# Fitting a helical minibinder to the surface of YihX

How does a small protein grip a surface where greasy and charged side chains sit side by side? Covering nonpolar groups is generally favorable, but pulling water away from a charge costs energy unless a new partner takes its place. That is the problem at this site on alpha-D-glucose-1-phosphate phosphatase YihX from Bacillota.

Target sequence: MLDTIFFDLFHTLVTLDGNNSRNEYDVLNISKDEWEKYAEDKELYFLRATGKEKDPRKIIESIIDKMGLEVKDDEIDEILELRKRKFERSLLNIDTAILDVLKDIKKKGIKLCLISNADTIDVMYWKQSPLSNLFDEAIFSYEVGYLKPQAEIYNLALKSMNTIPERSIFVGDGGSDELKGAKELGIKTIFTRYLIEKEEEEYRKIKQFADYYVQDFNEILSAIDIQAAV

Starting minibinder: MTLEEIVKETLKLVQKLGTSPKAAEKIFKEMKKMLEENGIELSDDNIKYALSNFMMEDDPEEAIEKVKEILEFLIAQ

Every verdict here on stronger, weaker or unchanged binding, like every structure, comes from computation rather than measurement. Each design modifies the best binder so far, called the parent. The binder has 77 residues, so all higher numbers belong to the target.

## 1. Asp45Val

Binder Asp45, on helix 3, only grazes target Asn218, Glu219 and Ser222. What does valine do here?

Prediction: Computed binding goes up sharply, and this design becomes the parent. Val45 rests against Asn218. The substitution probably helps by adding nonpolar contact and removing a negative charge near Glu219.

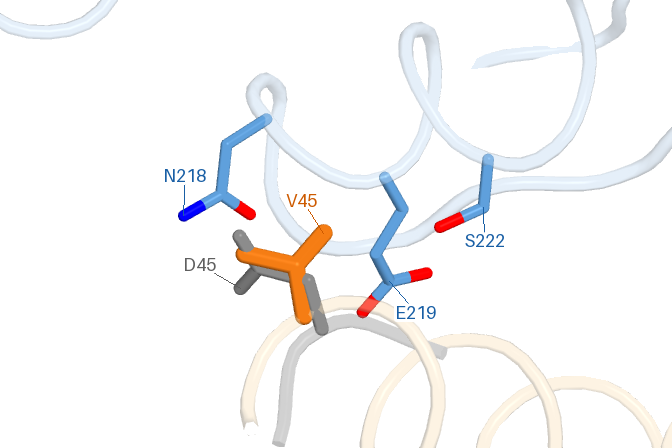
Asp45Val, with the old side chain in gray, the new one in orange, and target Asn218, Glu219 and Ser222 in blue. Dashes in these pictures mark polar contacts in a single prediction; the discussion ignores those that don't recur across predictions.

## 2. Tyr49Gln and Leu74Met

Binder Tyr49 lies against target Val214, Glu219, Ser222, Ala223 and Ile226, while Leu74 touches Ile226. How do glutamine and methionine compare?

Prediction: The design comes out far behind, with no reliable placement on the target and so no contacts to interpret. Losing the ring is a plausible cause, though the substitutions are not separated.

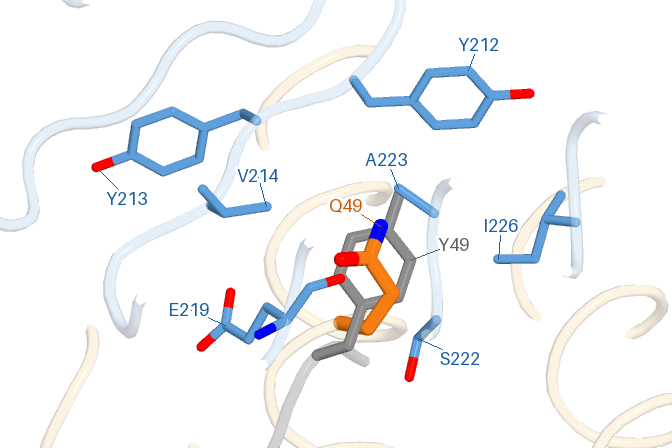
Tyr49Gln, with target residues including Val214, Ala223 and Ile226.

## 3. Tyr49Thr and Met55Leu

Tyr49 covers that same patch, and the backbone of binder Met55 hydrogen-bonds to target Tyr203. What if they become threonine and leucine?

Prediction: The predicted effect is strongly negative. Thr49 reaches only Glu219 and Ser222, and Leu55 makes no lasting contact. Threonine seems too short to cover the nonpolar patch, although Leu55 may share the blame.

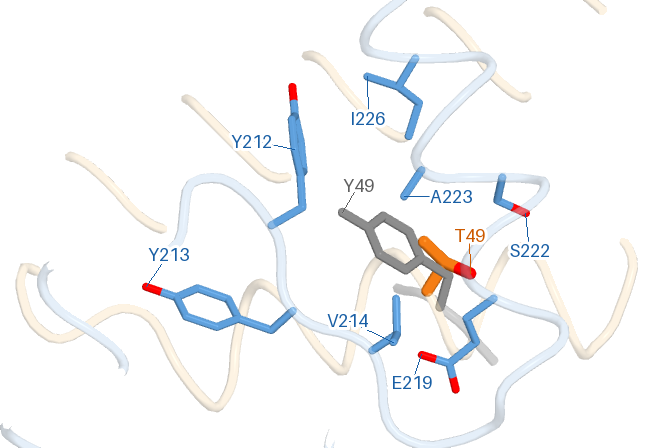
Tyr49Thr, shown with target Val214, Glu219, Ser222 and Ile226.

## 4. Ala24Arg and Tyr49Phe

Binder Ala24, on helix 2, has no regular target partner, while Tyr49 sits on the patch around Val214. What follows from adding arginine and removing the ring's hydroxyl?

Prediction: The pair is predicted to improve binding greatly, and both carry forward. Arg24 leans on target Gln215 and forms salt bridges with Asp216 and Glu219. Phe49 keeps the ring's contacts and adds Tyr212. Charge pairing and easier burial of the ring could both contribute.

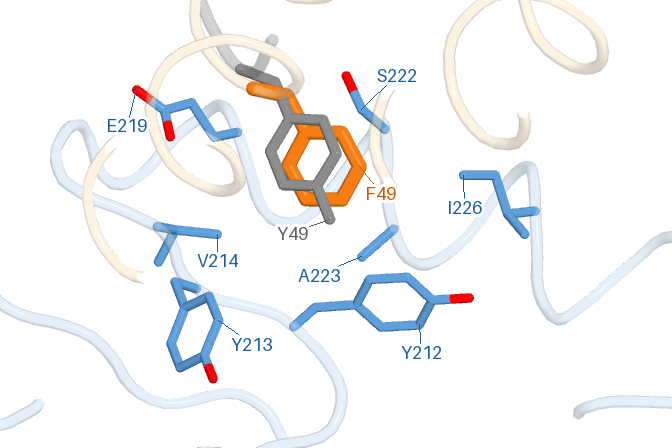
Tyr49Phe among target Tyr212, Val214, Glu219 and Ile226.

## 5. Phe73Ile

On helix 4, binder Phe73 touches target Ile226 and Ala229. What happens with isoleucine?

Prediction: Computed binding is about unchanged, and the parent stays. Ile73 keeps Ile226 but loses Ala229, while binder Lys66 gains contact with Tyr212. This ring appears dispensable.

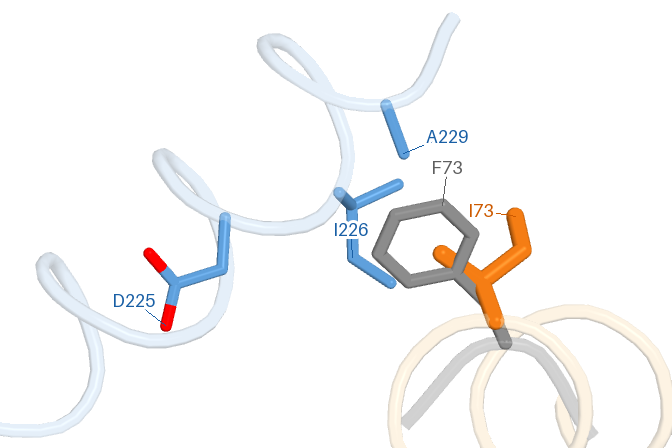
Phe73Ile beside target Asp225, Ile226 and Ala229.

## 6. Asn46Leu and Glu57Leu

Binder Asn46 hydrogen-bonds to target Ser222, and loop residue Glu57 to Tyr213. How does leucine fare at both positions?

Prediction: The pair is predicted to destabilize the complex severely. Leu46 hardly reaches Ser222, and Leu57 lies against Tyr213. Both hydrogen bonds disappear, and nonpolar contact apparently fails to repay one or both losses.

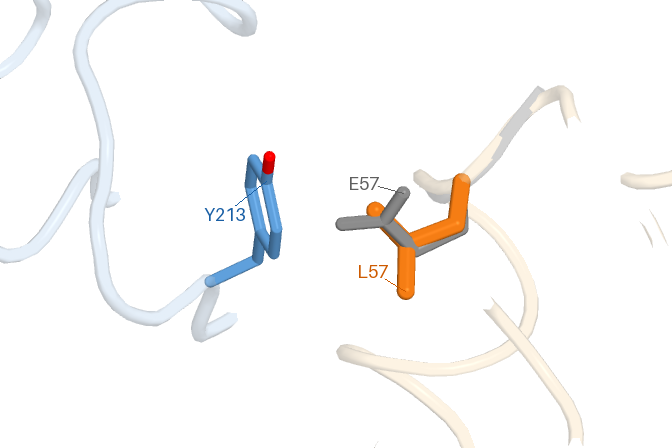
Glu57Leu next to target Tyr213.

## 7. Ser52Phe and Met56Trp

On helix 3, Ser52 hydrogen-bonds to target Glu219, and Met56 contacts Phe191, Arg193, Lys207 and Tyr213. What do large aromatics do in their place?

Prediction: Computed binding goes down steeply. Phe52 meets Arg193, Tyr213, Val214 and Gln215, and Trp56 trades Phe191 for Tyr203. The hydrogen bond to Glu219 vanishes, as do the salt bridges of binder Arg24, suggesting that bulk displaces useful polar contacts.

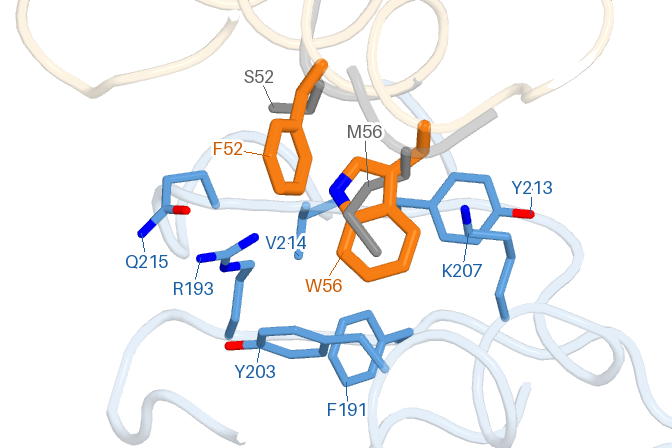
Ser52Phe and Met56Trp with target Phe191, Arg193, Tyr213 and Gln215.

## 8. Phe49Trp and Phe73Val

Binder Phe49 spans the patch from target Tyr212 to Ile226, and Phe73 touches Ile226 and Ala229. What if the first grows and the second shrinks?

Prediction: This design falls far behind the parent. Trp49 hydrogen-bonds to the Tyr213 backbone but loses Val214, and Val73 keeps only Ile226. Tryptophan may fit the patch poorly, though it is not tested alone.

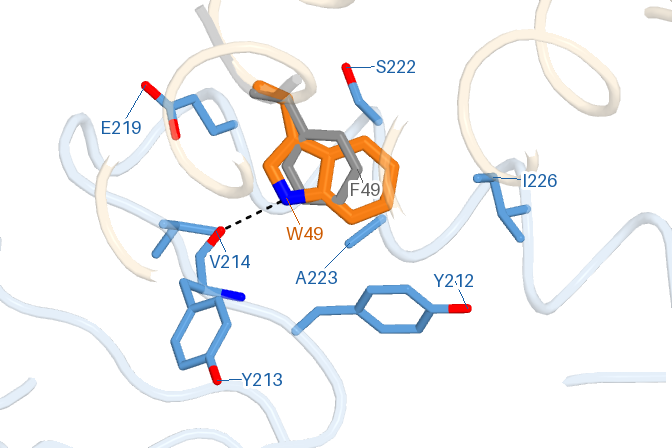
Phe49Trp with target Tyr212, Tyr213, Val214 and Ile226.

## 9. Arg24Pro and Phe49Gln

Binder Arg24 pairs with target Asp216 and Glu219, while Phe49 covers the neighboring patch. What is the effect of proline and glutamine?

Prediction: They are predicted to impair binding greatly, and no dependable bound structure emerges. Proline removes the charge and may distort helix 2, while glutamine removes the ring. Either could be responsible.

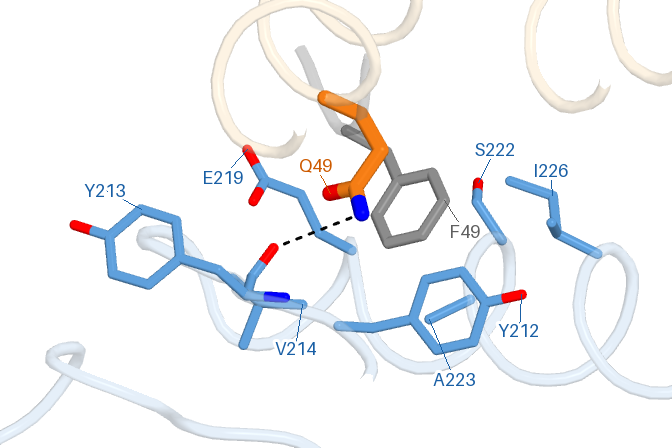
Phe49Gln, shown with target Tyr212, Val214 and Ala223.

## 10. Ser52Asn

Binder Ser52 offers a hydrogen bond to target Glu219. How does asparagine, another donor, compare?

Prediction: The predicted effect is large and negative. Asn52 still bonds to Glu219, but binder Arg24 loses its salt bridges and ends up near the like charge of target Arg193. The larger amide probably crowds the arginine away from its partners.

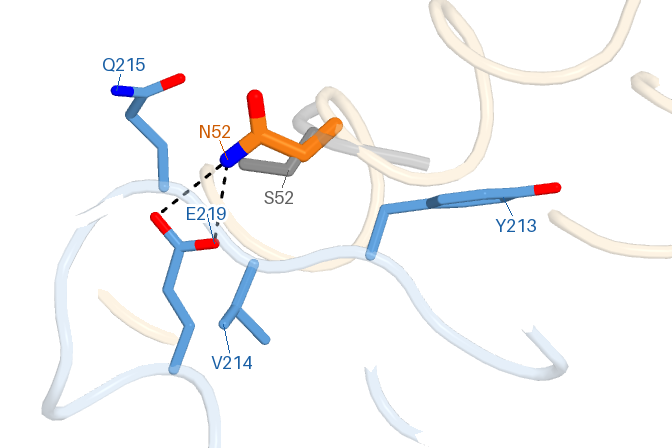
Ser52Asn near target Tyr213, Val214, Gln215 and Glu219.

## 11. Val45Ala and Lys48Tyr

Binder Val45 rests on target Asn218, and Lys48 on Glu219. What do alanine and tyrosine bring?

Prediction: Computed binding goes down. Ala45 only brushes the target, Tyr48 still meets Glu219, and binder Met56 loses its packing against Phe191, Arg193 and Lys207. Reduced packing and the loss of a positive charge beside an acid may both matter.

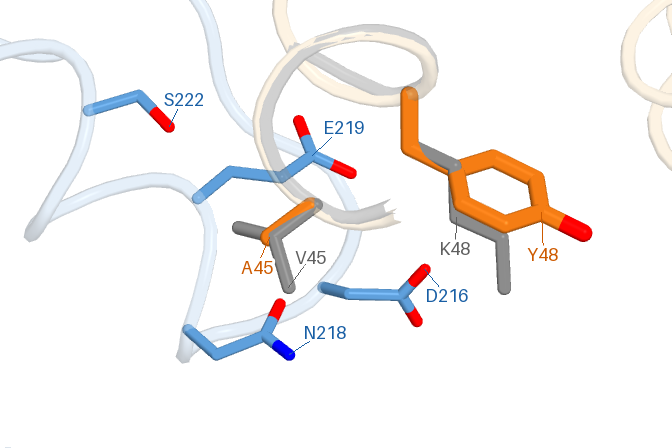
Val45Ala and Lys48Tyr with target Asp216, Asn218, Glu219 and Ser222.

## 12. Phe49Asn

Binder Phe49 contacts target Tyr212, Val214, Glu219, Ser222, Ala223 and Ile226. What happens when it alone becomes asparagine?

Prediction: The substitution is predicted to destabilize the complex greatly. Asn49 hydrogen-bonds to Tyr212 and the Glu219 backbone but gives up Val214, Ser222, Ala223 and Ile226. Nonpolar coverage seems worth more here than new hydrogen bonds.

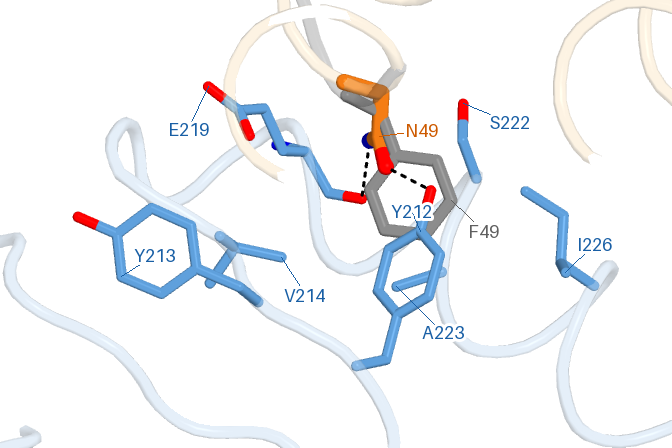
Phe49Asn among target Tyr212, Val214, Glu219 and Ala223.

## 13. Phe54Leu and Phe73Val

Binder Phe54, on helix 3, has no consistent target contact, while Phe73 touches Ile226 and Ala229. What if both rings give way to smaller aliphatic groups?

Prediction: The design comes out ahead and becomes the parent. Leu54 also stays off the target, Val73 keeps Ile226, and binder Lys66 gains Tyr212. These contacts do not explain the gain. Since Val73 is tolerated here, Trp49 looks the likelier problem in design 8.

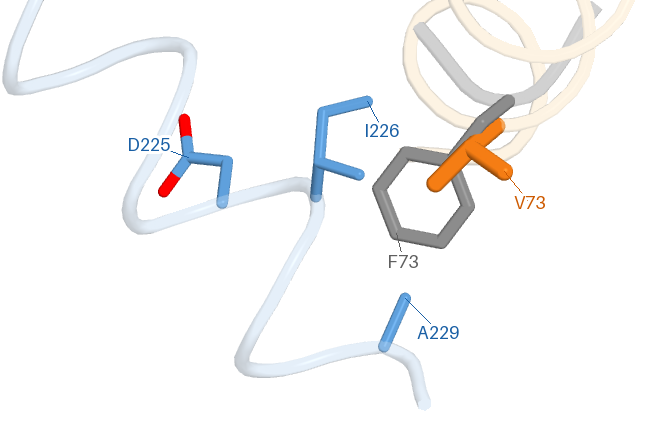
Phe73Val beside target Asp225, Ile226 and Ala229.

## 14. Thr19Lys and Ser52Thr

Binder Thr19 sits in a loop without a steady target partner, and Ser52 bonds to Glu219. How do lysine and threonine fare?

Prediction: The predicted effect is roughly neutral, so neither is kept. Lys19 finds no lasting partner, while Thr52 preserves the hydrogen bond and touches Tyr213 and Val214. Threonine seems compact enough to leave binder Arg24 undisturbed.

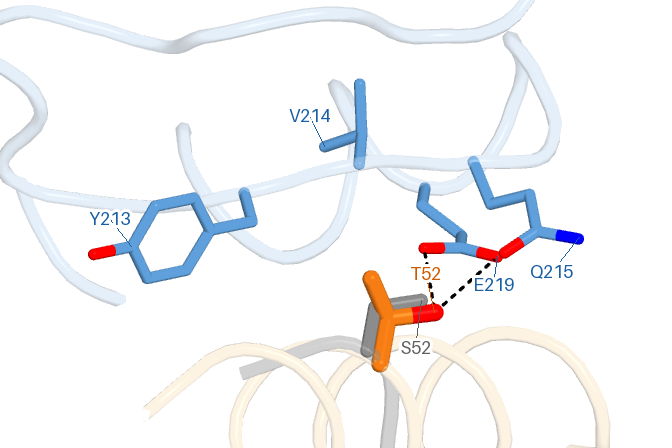
Ser52Thr near target Tyr213, Val214 and Glu219.

## 15. Phe49Met and Lys66Leu

Binder Phe49 covers the patch around target Tyr212 and Val214. Lys66, on helix 4, touches Tyr212 and hydrogen-bonds to the Asp211 backbone. What do methionine and leucine change?

Prediction: The pair is predicted to impair binding. Met49 reaches Ile226 but loses Tyr212 and Val214, and Leu66 merely skims the target, without the hydrogen bond. Either could loosen the hold along this target strand.

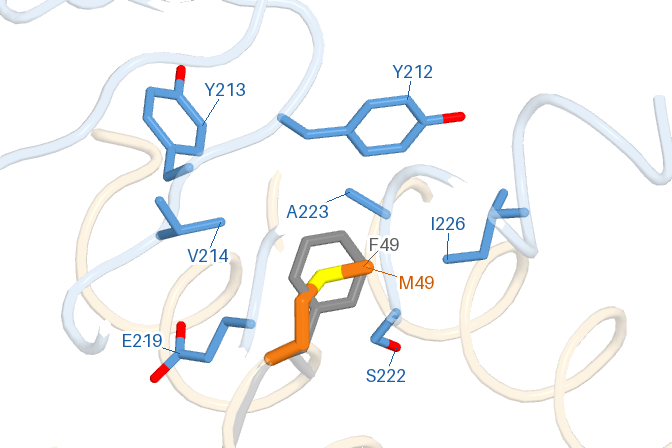
Phe49Met with target Tyr212, Val214, Ala223 and Ile226.

## 16. Ile70Val

Binder Ile70, on helix 4, touches target Tyr212 and Ile226. What does trimming one carbon do?

Prediction: Computed binding holds about level, and the parent is retained. Val70 contacts only Ile226, suggesting that reaching Tyr212 from here adds little.

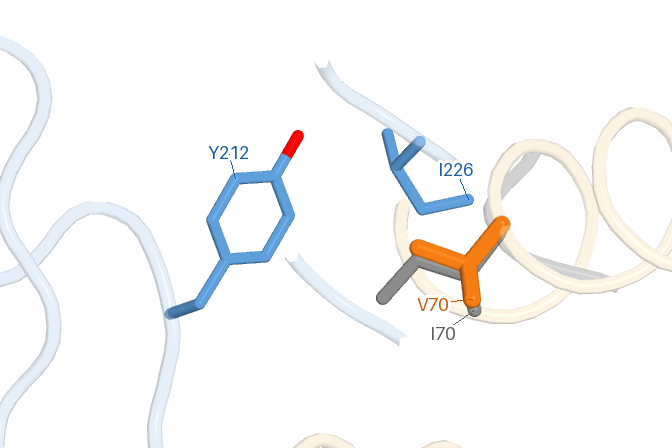
Ile70Val with target Tyr212 and Ile226.

## 17. Ile70Leu

What if the same Ile70, lying against target Tyr212 and Ile226, becomes its isomer leucine?

Prediction: The design roughly ties with the parent, which stays. Leu70 keeps both partners, although binder Lys66 loses Tyr212. Exact branching appears unimportant here.

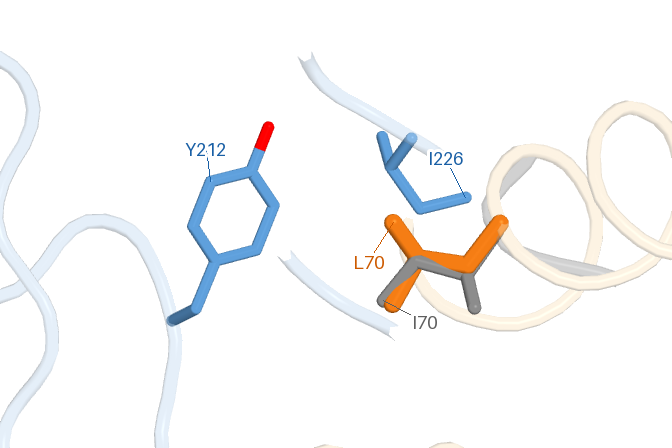
Ile70Leu with target Tyr212 and Ile226.

## The resulting binder

Design 13 ranks best overall, with predicted binding far better than the start. It carries Ala24Arg, Asp45Val, Tyr49Phe, Phe54Leu and Phe73Val.

Final sequence: MTLEEIVKETLKLVQKLGTSPKAREKIFKEMKKMLEENGIELSDVNIKFALSNLMMEDDPEEAIEKVKEILEVLIAQ

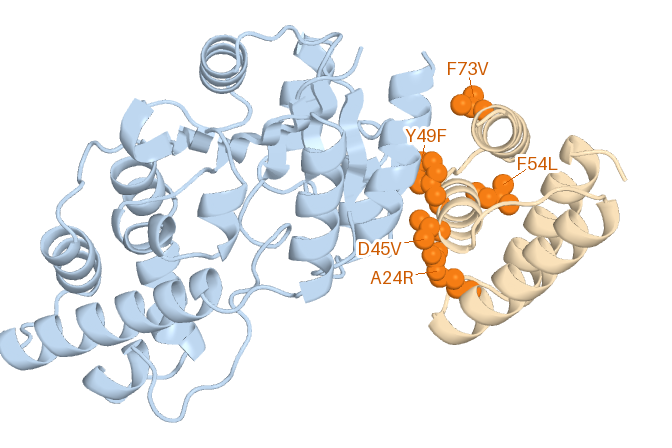
The final complex, with the target in pale blue, the binder in pale orange, and side chains that differ from the start as orange spheres.

## What this target wants

The predictions favor an interface centered on binder helix 3, with phenylalanine at position 49 covering target Tyr212, Val214 and Ala223. Every design with a small polar residue, glutamine, methionine or tryptophan there falls behind, though only asparagine is tested alone.

Near target Asp216 and Glu219, they favor valine over aspartate at binder position 45 and a small hydroxyl side chain at 52. Positive charges at 24 and 48 also appear useful, as do Met56 and the polar residues at 46, 57 and 66, but that evidence comes from paired substitutions. On helix 4, positions 70 and 73 accept several nonpolar shapes against target Ile226.

The things to avoid, according to the predictions, are an acid at 45, loss of the phenyl ring's fit at 49, and any side chain at 52 bulky enough to disturb the salt bridging of Arg24.